How does a small helical protein hold on to a surface that is part grease and part charge? That was the problem posed by this site on an anti-sigma factor antagonist, where leucines, methionine and phenylalanine lie near several acidic side chains. Burying nonpolar surface generally pays, but taking water away from a charge has a cost.

The target sequence: MSSFTIQSRTSGSIHILELNGELDAHTASHLEDSLKSLIEEKQFNIVVNFSRLDYISSAGLGVFMAYIEDVRSLGGDIKLSNMSDKVYNVFDLLGFPTLYDILHTEEEAIVKFTI

The starting design, an 81-residue minibinder: GRRRYLRQRRAFMRRLNRNVAELRELAGSEEDERMADMFHELMVELFEKLAARGQAERAAAIAEALKAGFVELFRARAAAQ

Predicted structure:
């Protein structure tokens, strides 16, 4: 069983979720629960920091597609940051940079909400 | 040009429609069905953006990989019930 945890914090009005471990179909419920809680609390400006994520599957990317679209429909966004080259290559192969905001650093993602 | 674009788009849409139908067959909740609908809309957008960059051929492979991910996700959610 792969392991996956999330650390939550804020920077002003921006909520940051730091991912740790491996995100796949079996661990995706942890990410879904965190995103659902933020949406229920009307927190629609979210950064997901990938600095400690070691692996992501197509199922994990699917969760991001669904929830980014939900949050955008509510007037916000989920911006992605701090991917390793390995993880970024998966996102790039699956077309995410043409659809979504993937920034090099968390700070760039936070600033993008005010531009 | 335009003839190649229209052939590529037609082939992509035919396969995408089959993939979305398969996802809807596997969907076990309203959330799953919404994800299948979102998948459809996003893959059309992806095709158009890739085609504009001369990369339309990538769209089919990407749609297949993401569809497989949603199949895995829907099955894992069903098994957890």
């Amino acid at each position: 069983m792969s392991s996956f945890t999330i650390q939550s914090r804020t920077s002003g009005s921006i909520h940051i979720l730091e991912l740790n471990g491996e995100l796949d179909a079996h661990t995706a419920s942890h990410l879904e629960d965190s995103l659902k809680s933020l949406i229920e609390e009307k927190q629609f400006n979210i950064v997901v920091n990938f600095s400690r994520l070691d692996y992501i599957s197509s199922a994990g990317l699917g969760v991001f597609m669904a929830y980014i679209e939900d949050v955008r429909s509510l007037g916000g966004d989920i911006k992605l940051s701090n991917m390793s080259d390995k993880v970024y290559n998966v996102f790039d192969l699956l077309g995410f940079p043409t659809l979504y905001d993937i920034l090099h650093t968390e700070e760039e993602a936070i600033v993008k909400f005010t531009i | 040009g335009r003839r190649r674009y229209l052939r590529q788009r037609r082939a992509f849409m035919r396969r995408l429609n089959r993939n979305v139908a398969e996802l809807r067959e596997l969907a076990g909740s309203e959330e799953d069905e919404r994800m299948a609908d979102m998948f459809h809309e996003l893959m059309v957008e992806l095709f158009e953006k890739l085609a504009a960059r001369g990369q339309a051929e990538r769209a089919a492979a990407i749609a297949e990989a993401l569809k497989a991910g949603f199949v895995e996700l829907f099955r894992a959610r069903a098994a957890a019930q």

Every structure and binding outcome here came from prediction, and nothing was measured. Each mutant was built on the best design so far, which I'll call the working design, and compared with it.

## L66A and A76I

Let's begin on the binder's helix 3, where L66 lay against the target's M65 and L94, and A76 against its A25. Swapped in together, L66A and A76I severely impaired predicted binding. The mutant could not be placed reliably on the target. Removing most of a leucine from a nonpolar contact was a plausible cause, though the mutations weren't separated.

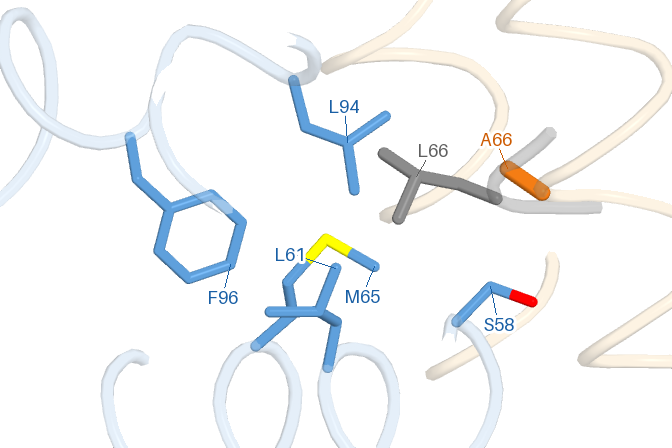
Binder mutation L66A near target L61, M65, L94 and F96, with the old side chain gray, the new one orange and target residues blue. Here and below, any dashes link polar atoms that lie close in one sampled model; only those that persist from model to model count as bonds in the text.

## E31F

E31, on helix 2, sat near a like charge, the target's E32, but also made a salt bridge to target K36 and a hydrogen bond to Y67. Against E31F, the working design was predicted to be much the better binder. No dependable arrangement emerged for the mutant. Presumably, losing those polar partners cost more than relieving the repulsion gained.

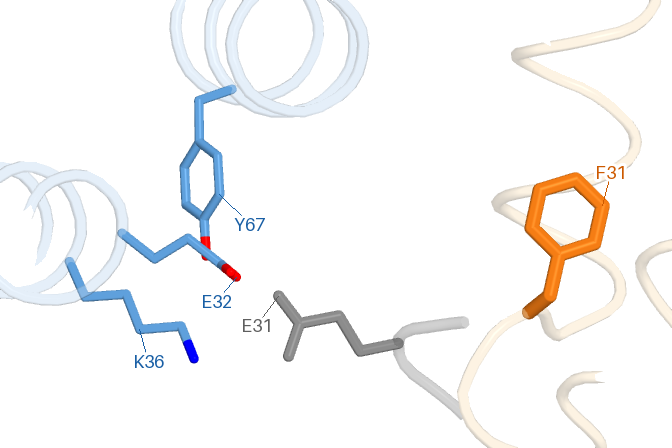
E31F laid onto the earlier design's pose, with target E32, K36 and Y67.

## L46Y

Further along helix 2, L46 rested on the target's T98 and L99. In mutant L46Y, modelled binding was greatly diminished. Its position on the target was too uncertain to give contacts, but tyrosine's bulky, polar-tipped ring may have suited this spot poorly.

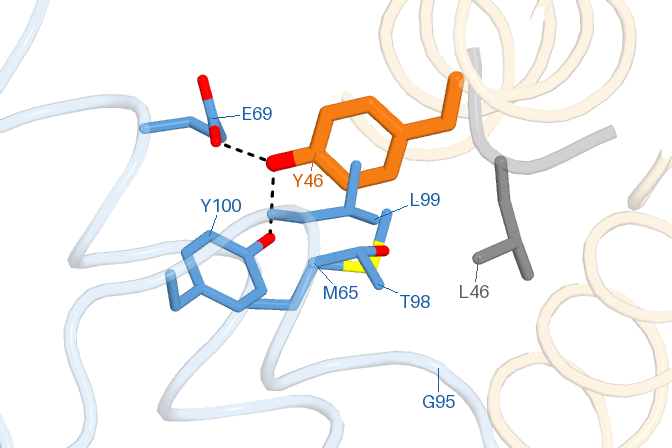
L46Y beside target G95, T98, L99 and Y100.

## A76V

Near the end of helix 3, A76 touched A25 in a target loop. Under A76V, the predicted interaction was favoured, and this mutant became the working design. Valine kept that contact and also reached the target's H26, so its extra methyl groups probably covered surface that alanine left open.

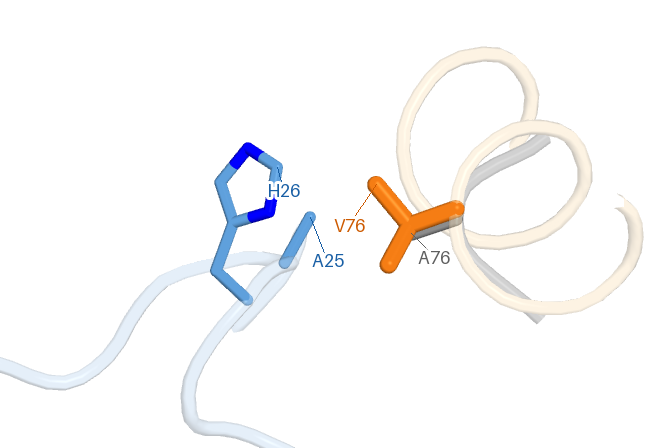
A76V with target A25 and H26.

## L50F

L50, on helix 2, only grazed the target's T98. Introduced into the working design, L50F impaired computed binding. The ring did settle against target G95, so the contacts alone didn't explain the loss. Notice that a new contact was no guarantee of improvement.

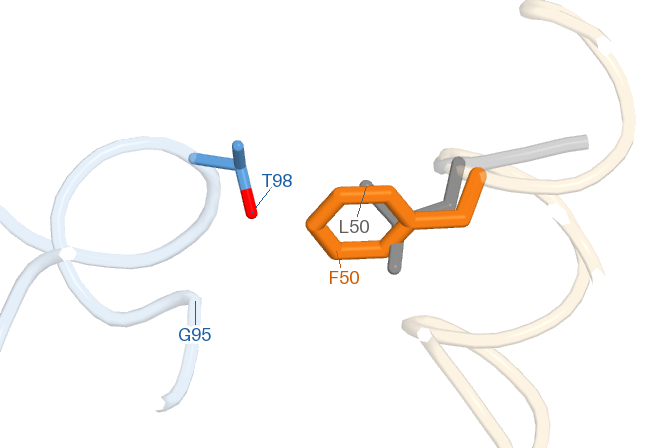
L50F with target G95 and T98.

## G69W and E72R

On helix 3, G69 brushed the target's S58 and A59, while E72 leaned on its A25. Compared with the G69W and E72R mutant, the working design was expected to bind far better. The mutant gave no trustworthy complex. Glycine lets a helix approach closely, and tryptophan may have been too large, although the accompanying charge reversal could also have mattered.

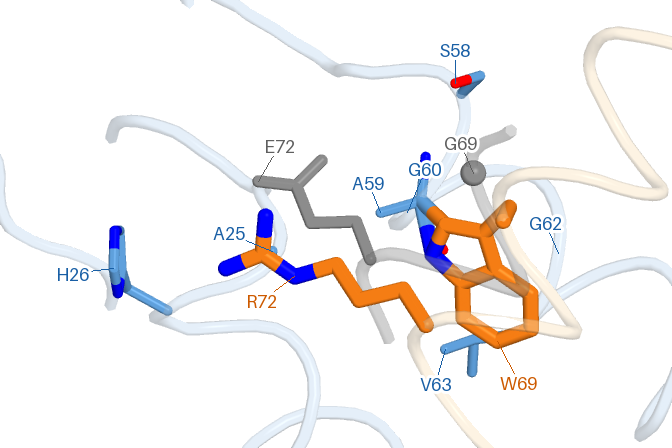
G69W and E72R near target A25, H26, S58, A59 and G62.

## E41R

E41, on helix 2, had no lasting contact with the target. In mutant E41R, predicted binding was enhanced, and the mutation was carried forward. Arginine formed a salt bridge with the target's E69. The likely logic was simple: near an acidic patch, a long, positive side chain found a partner where a negative one could not.

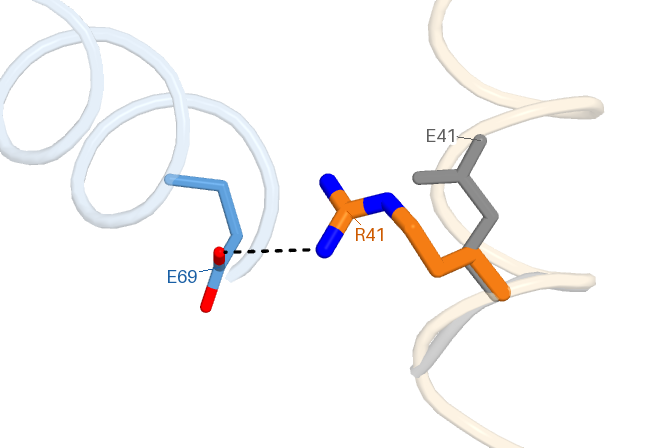
E41R with target E69.

## G69W and E72R alongside R41

The same helix 3 pair came up on the updated design, again replacing a glycine that skimmed target S58 and A59 and a glutamate that touched target A25. Under G69W and E72R, the modelled interaction was strongly disfavoured.

This time there were contacts to read. Tryptophan pressed against the target's S58, L61, G62 and L94, while R72 hardly reached S58. Binder R58 gained a salt bridge to target D92, but binder E31 lost both polar partners, and binder A65 its backbone hydrogen bond to target S58. Making room for the ring may have shifted the whole binder.

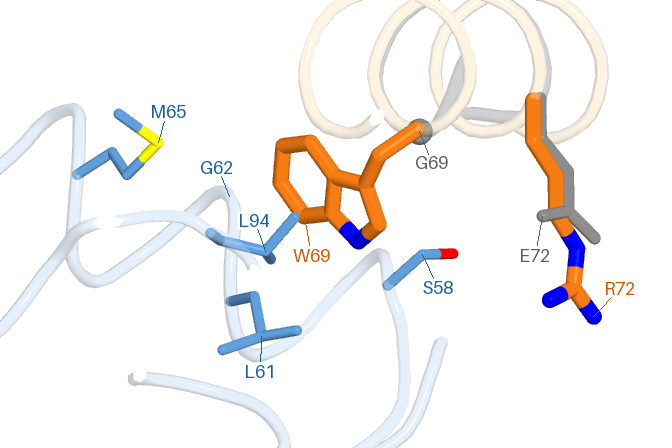
G69W and E72R with target S58, L61, G62 and L94, the old binder laid onto the new pose.

## M38K and A65E

M38, on helix 2, lay across the target's M65, A66 and E69, and A65, on helix 3, had that backbone hydrogen bond to S58. Swapped in together, M38K and A65E boosted predicted binding, and both stayed.

Lysine still touched target A66, hydrogen-bonded to its backbone and formed a salt bridge with D70. Glutamate hydrogen-bonded to target S58 and lay against S58 and L94. Elsewhere, binder L66 reached target F96, though binder E31 lost its bond to Y67. Both new side chains offered a carbon stem for packing and a charged tip for bonding, and either could have supplied the gain.

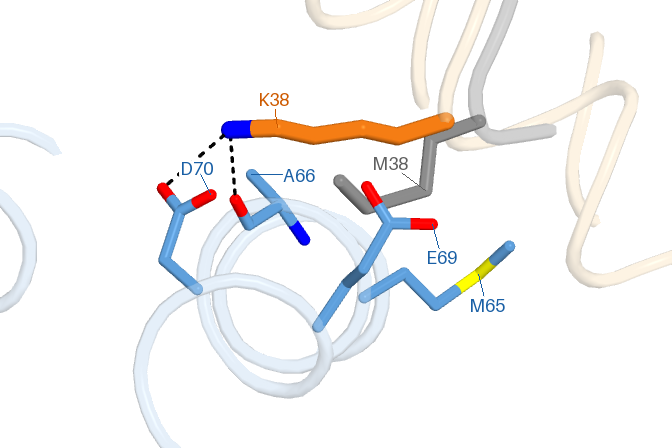
M38K with target M65, A66, E69 and D70.

## L42F and F70V

L42, on helix 2, contacted the target's M65 and L99, and F70, on helix 3, its G62 and M65. With L42F and F70V, the working design was predicted to be outperformed, so this mutant replaced it.

F42 spread across the target's M65, I68, F96, L99 and Y100, whereas V70 kept only a glancing touch on M65. Binder K49 also traded a hydrogen bond to the backbone of target T98 for contact with L99. Better filling of the hydrophobic patch by F42 was a tempting explanation, but neither mutation was tried alone.

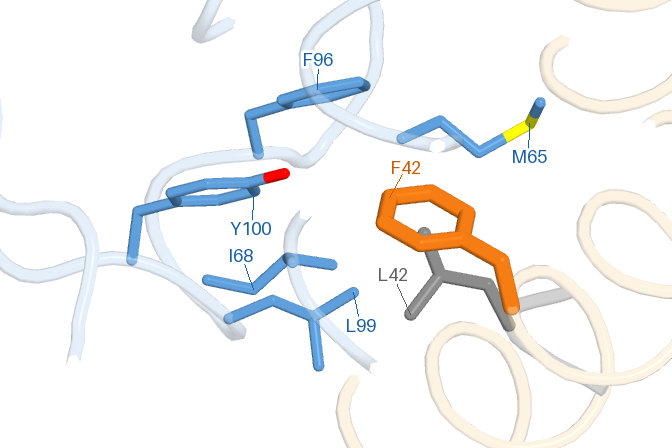
L42F among target M65, I68, F96, L99 and Y100.

## R58M and E72L

On helix 3, R58 hydrogen-bonded to the target backbone at D92 and L93, and E72 now just brushed target A25 and A59. Put into the working design, R58M and E72L left computed binding about the same and were not kept. Methionine found no stable partner, while leucine rested on A25. Either both effects were small or they cancelled.

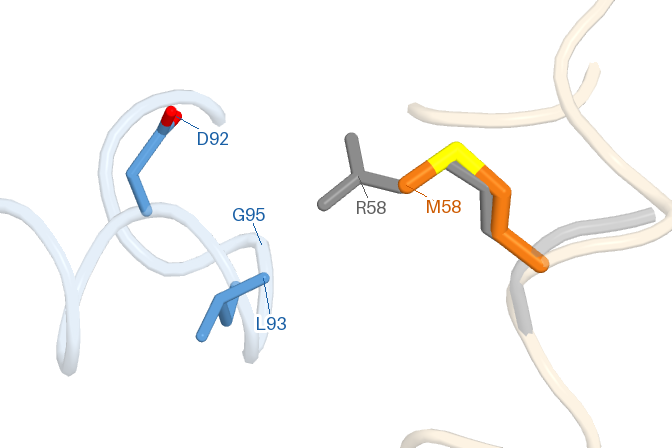
R58M with target D92, L93 and G95.

## L66W and G69A

In the middle of helix 3, L66 nestled among the target's L61, M65 and F96, and G69 skirted its S58 and A59. Set against L66W with G69A, the working design remained by far the better predicted binder.

Tryptophan added target G62 and L94, with a hydrogen bond to the L94 backbone, and alanine sat against S58 and A59. But over on helix 2, M35 lost target A66 and F42 lost target F96. Extra bulk on one helix may have levered the other out of place.

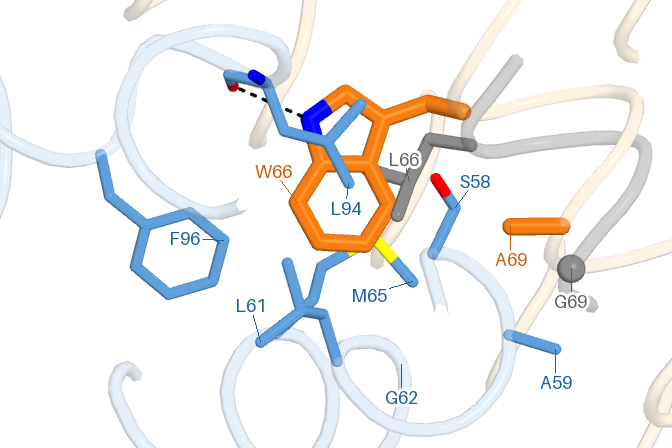
L66W and G69A with target S58, A59, L61, M65, L94 and F96.

## V70Y and V76Y

Of these helix 3 valines, V70 scarcely met the target's M65, while V76 covered its A25 and H26. In the mutant carrying V70Y and V76Y, predicted binding was diminished. Y70 contacted target G62 and M65 and hydrogen-bonded to the backbone at G62 and A66. Meanwhile Y76 held only H26, and binder L66 lost target L61. The new bonds perhaps failed to repay the disturbed packing.

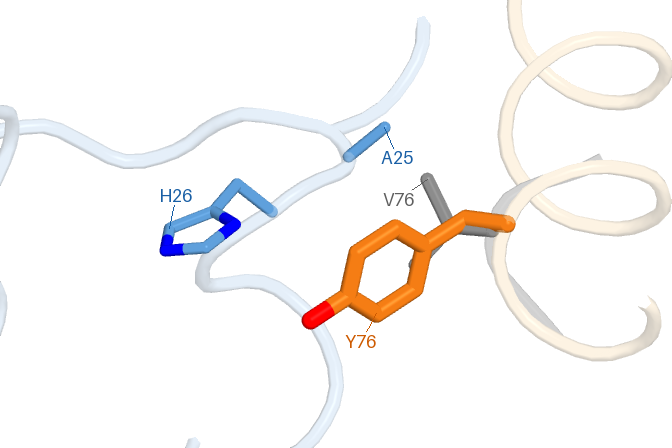
V76Y with target A25 and H26.

## L46Y and E65L

L46, on helix 2, now touched the target's G95 and L99. E65, on helix 3, lay against target S58 and L94 and hydrogen-bonded to the serine. Under L46Y and E65L, the computed interaction was disfavoured.

Tyrosine gained hydrogen bonds to the target backbone at L94 and G95, while L65 touched L94 and had only a backbone hydrogen bond to S58. Binder F42, E45 and K49 lost their respective contacts with target Y100, L99 and T98. Tyrosine may have displaced its helix, consistent with L46Y alone earlier, though E65L could have contributed.

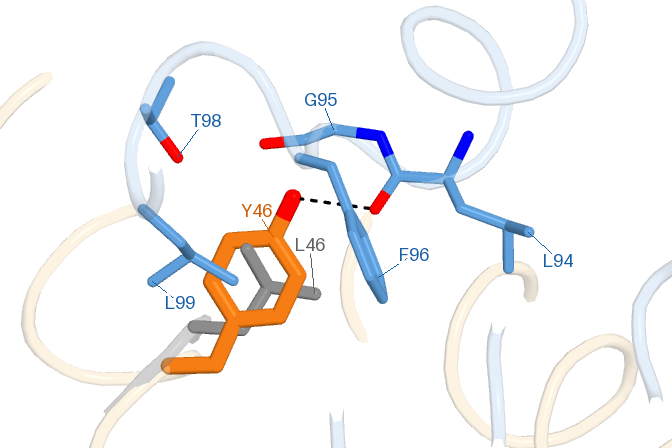
L46Y with target L94, G95, T98 and L99.

## V76Y

Here V76, lying on the target's A25 and H26, was changed by itself. Swapped into the working design, V76Y did not appreciably alter predicted binding, so valine stayed. Tyrosine touched the same loop residues, suggesting that valine was already large enough. By inference, the earlier double tyrosine mutant suffered from V70Y or from the combination.

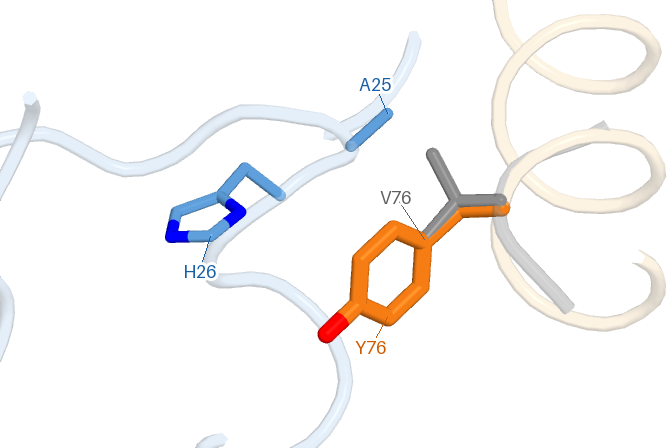
V76Y beside target A25 and H26.

## R58N

Back on helix 3, R58 donated hydrogen bonds to the backbone of target D92 and L93. With R58N, the working design was roughly matched in modelled binding, and it kept its arginine. The shorter asparagine made no persistent contact. Taken with R58M, this suggested that those bonds were worth little, perhaps because water could replace them.

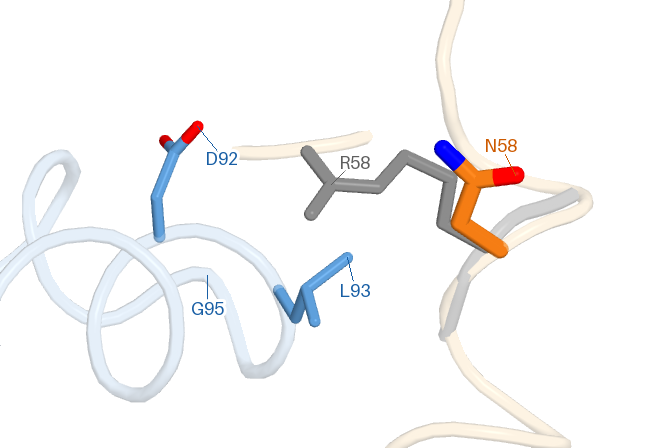
R58N with target D92, L93 and G95.

## I62Y

One turn along helix 3, I62 leaned on the target's L94. In mutant I62Y, predicted binding was essentially preserved, and the mutation was not adopted. Tyrosine spanned target L93, L94 and G95, but nearby contacts reshuffled: binder L46 moved from target G95 to T98, and binder R53 lost T98. Gains and losses plausibly balanced.

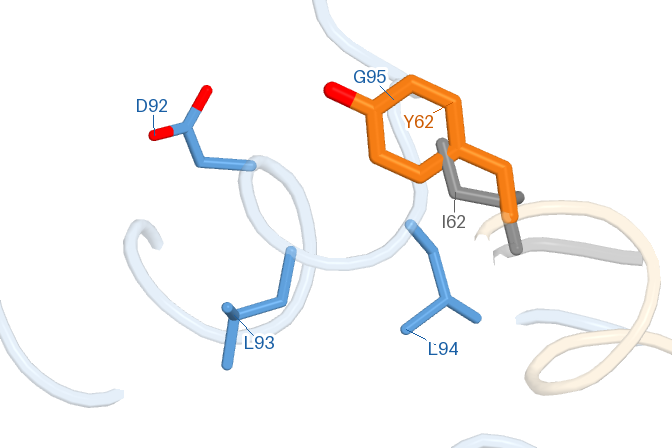
I62Y with target D92, L93, L94 and G95.

## V70A

V70, also on helix 3, had only its faint contact with the target's M65. Under V70A, the predicted interaction was largely unaffected, and the working design stood. Alanine had no consistent partner, and there were small rearrangements at binder K38 and L66. Valine had apparently contributed little.

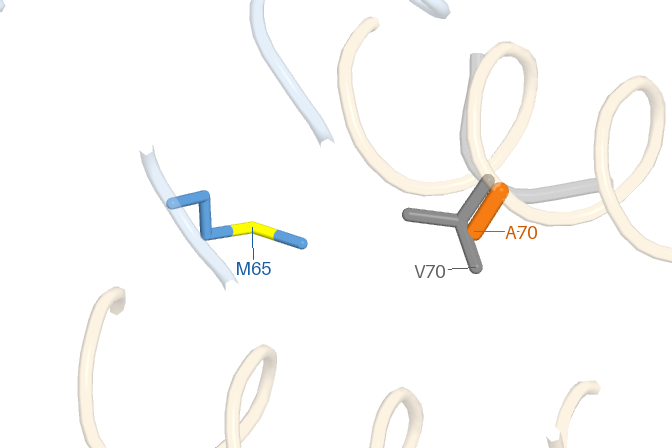
V70A with target M65.

## What the target wanted

The best design overall carried M38K, E41R, L42F, A65E, F70V and A76V. It was predicted to bind far better than the start, with a confidently modelled interface.

Its sequence: GRRRYLRQRRAFMRRLNRNVAELRELAGSEEDERMADKFHRFMVELFEKLAARGQAERAAAIAEELKAGVVELFRVRAAAQ

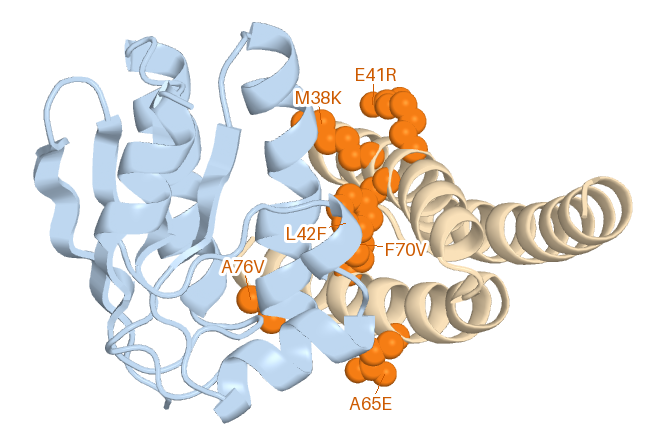
The final complex, with the target pale blue, the binder pale orange and side chains that differ from the start as orange spheres.

So what did the predictions favour? At the centre, they favoured nonpolar side chains of fitting size: an aromatic at binder position 42 against the target's M65, I68, F96, L99 and Y100, with leucines at binder positions 46 and 66. At the target's A25 and H26 loop, valine at 76 was enough.

Around that centre, they favoured complementary polar groups. Binder K38 and R41 faced the target's acidic D70 and E69, binder E31 paired with target K36, and binder E65 hydrogen-bonded to target S58. Binder R77 also paired with target E32, though it was never varied.

Binder positions 58 and 62 tolerated the substitutions tried, and 70 could be small. The changes to avoid were phenylalanine at 31 or 50 and tyrosine at 46. On the weaker evidence of paired mutations, so were alanine or tryptophan at 66, tryptophan in place of G69, and tyrosine at 70. In these predictions, a large ring often gained contacts of its own while the rest of the interface paid for them.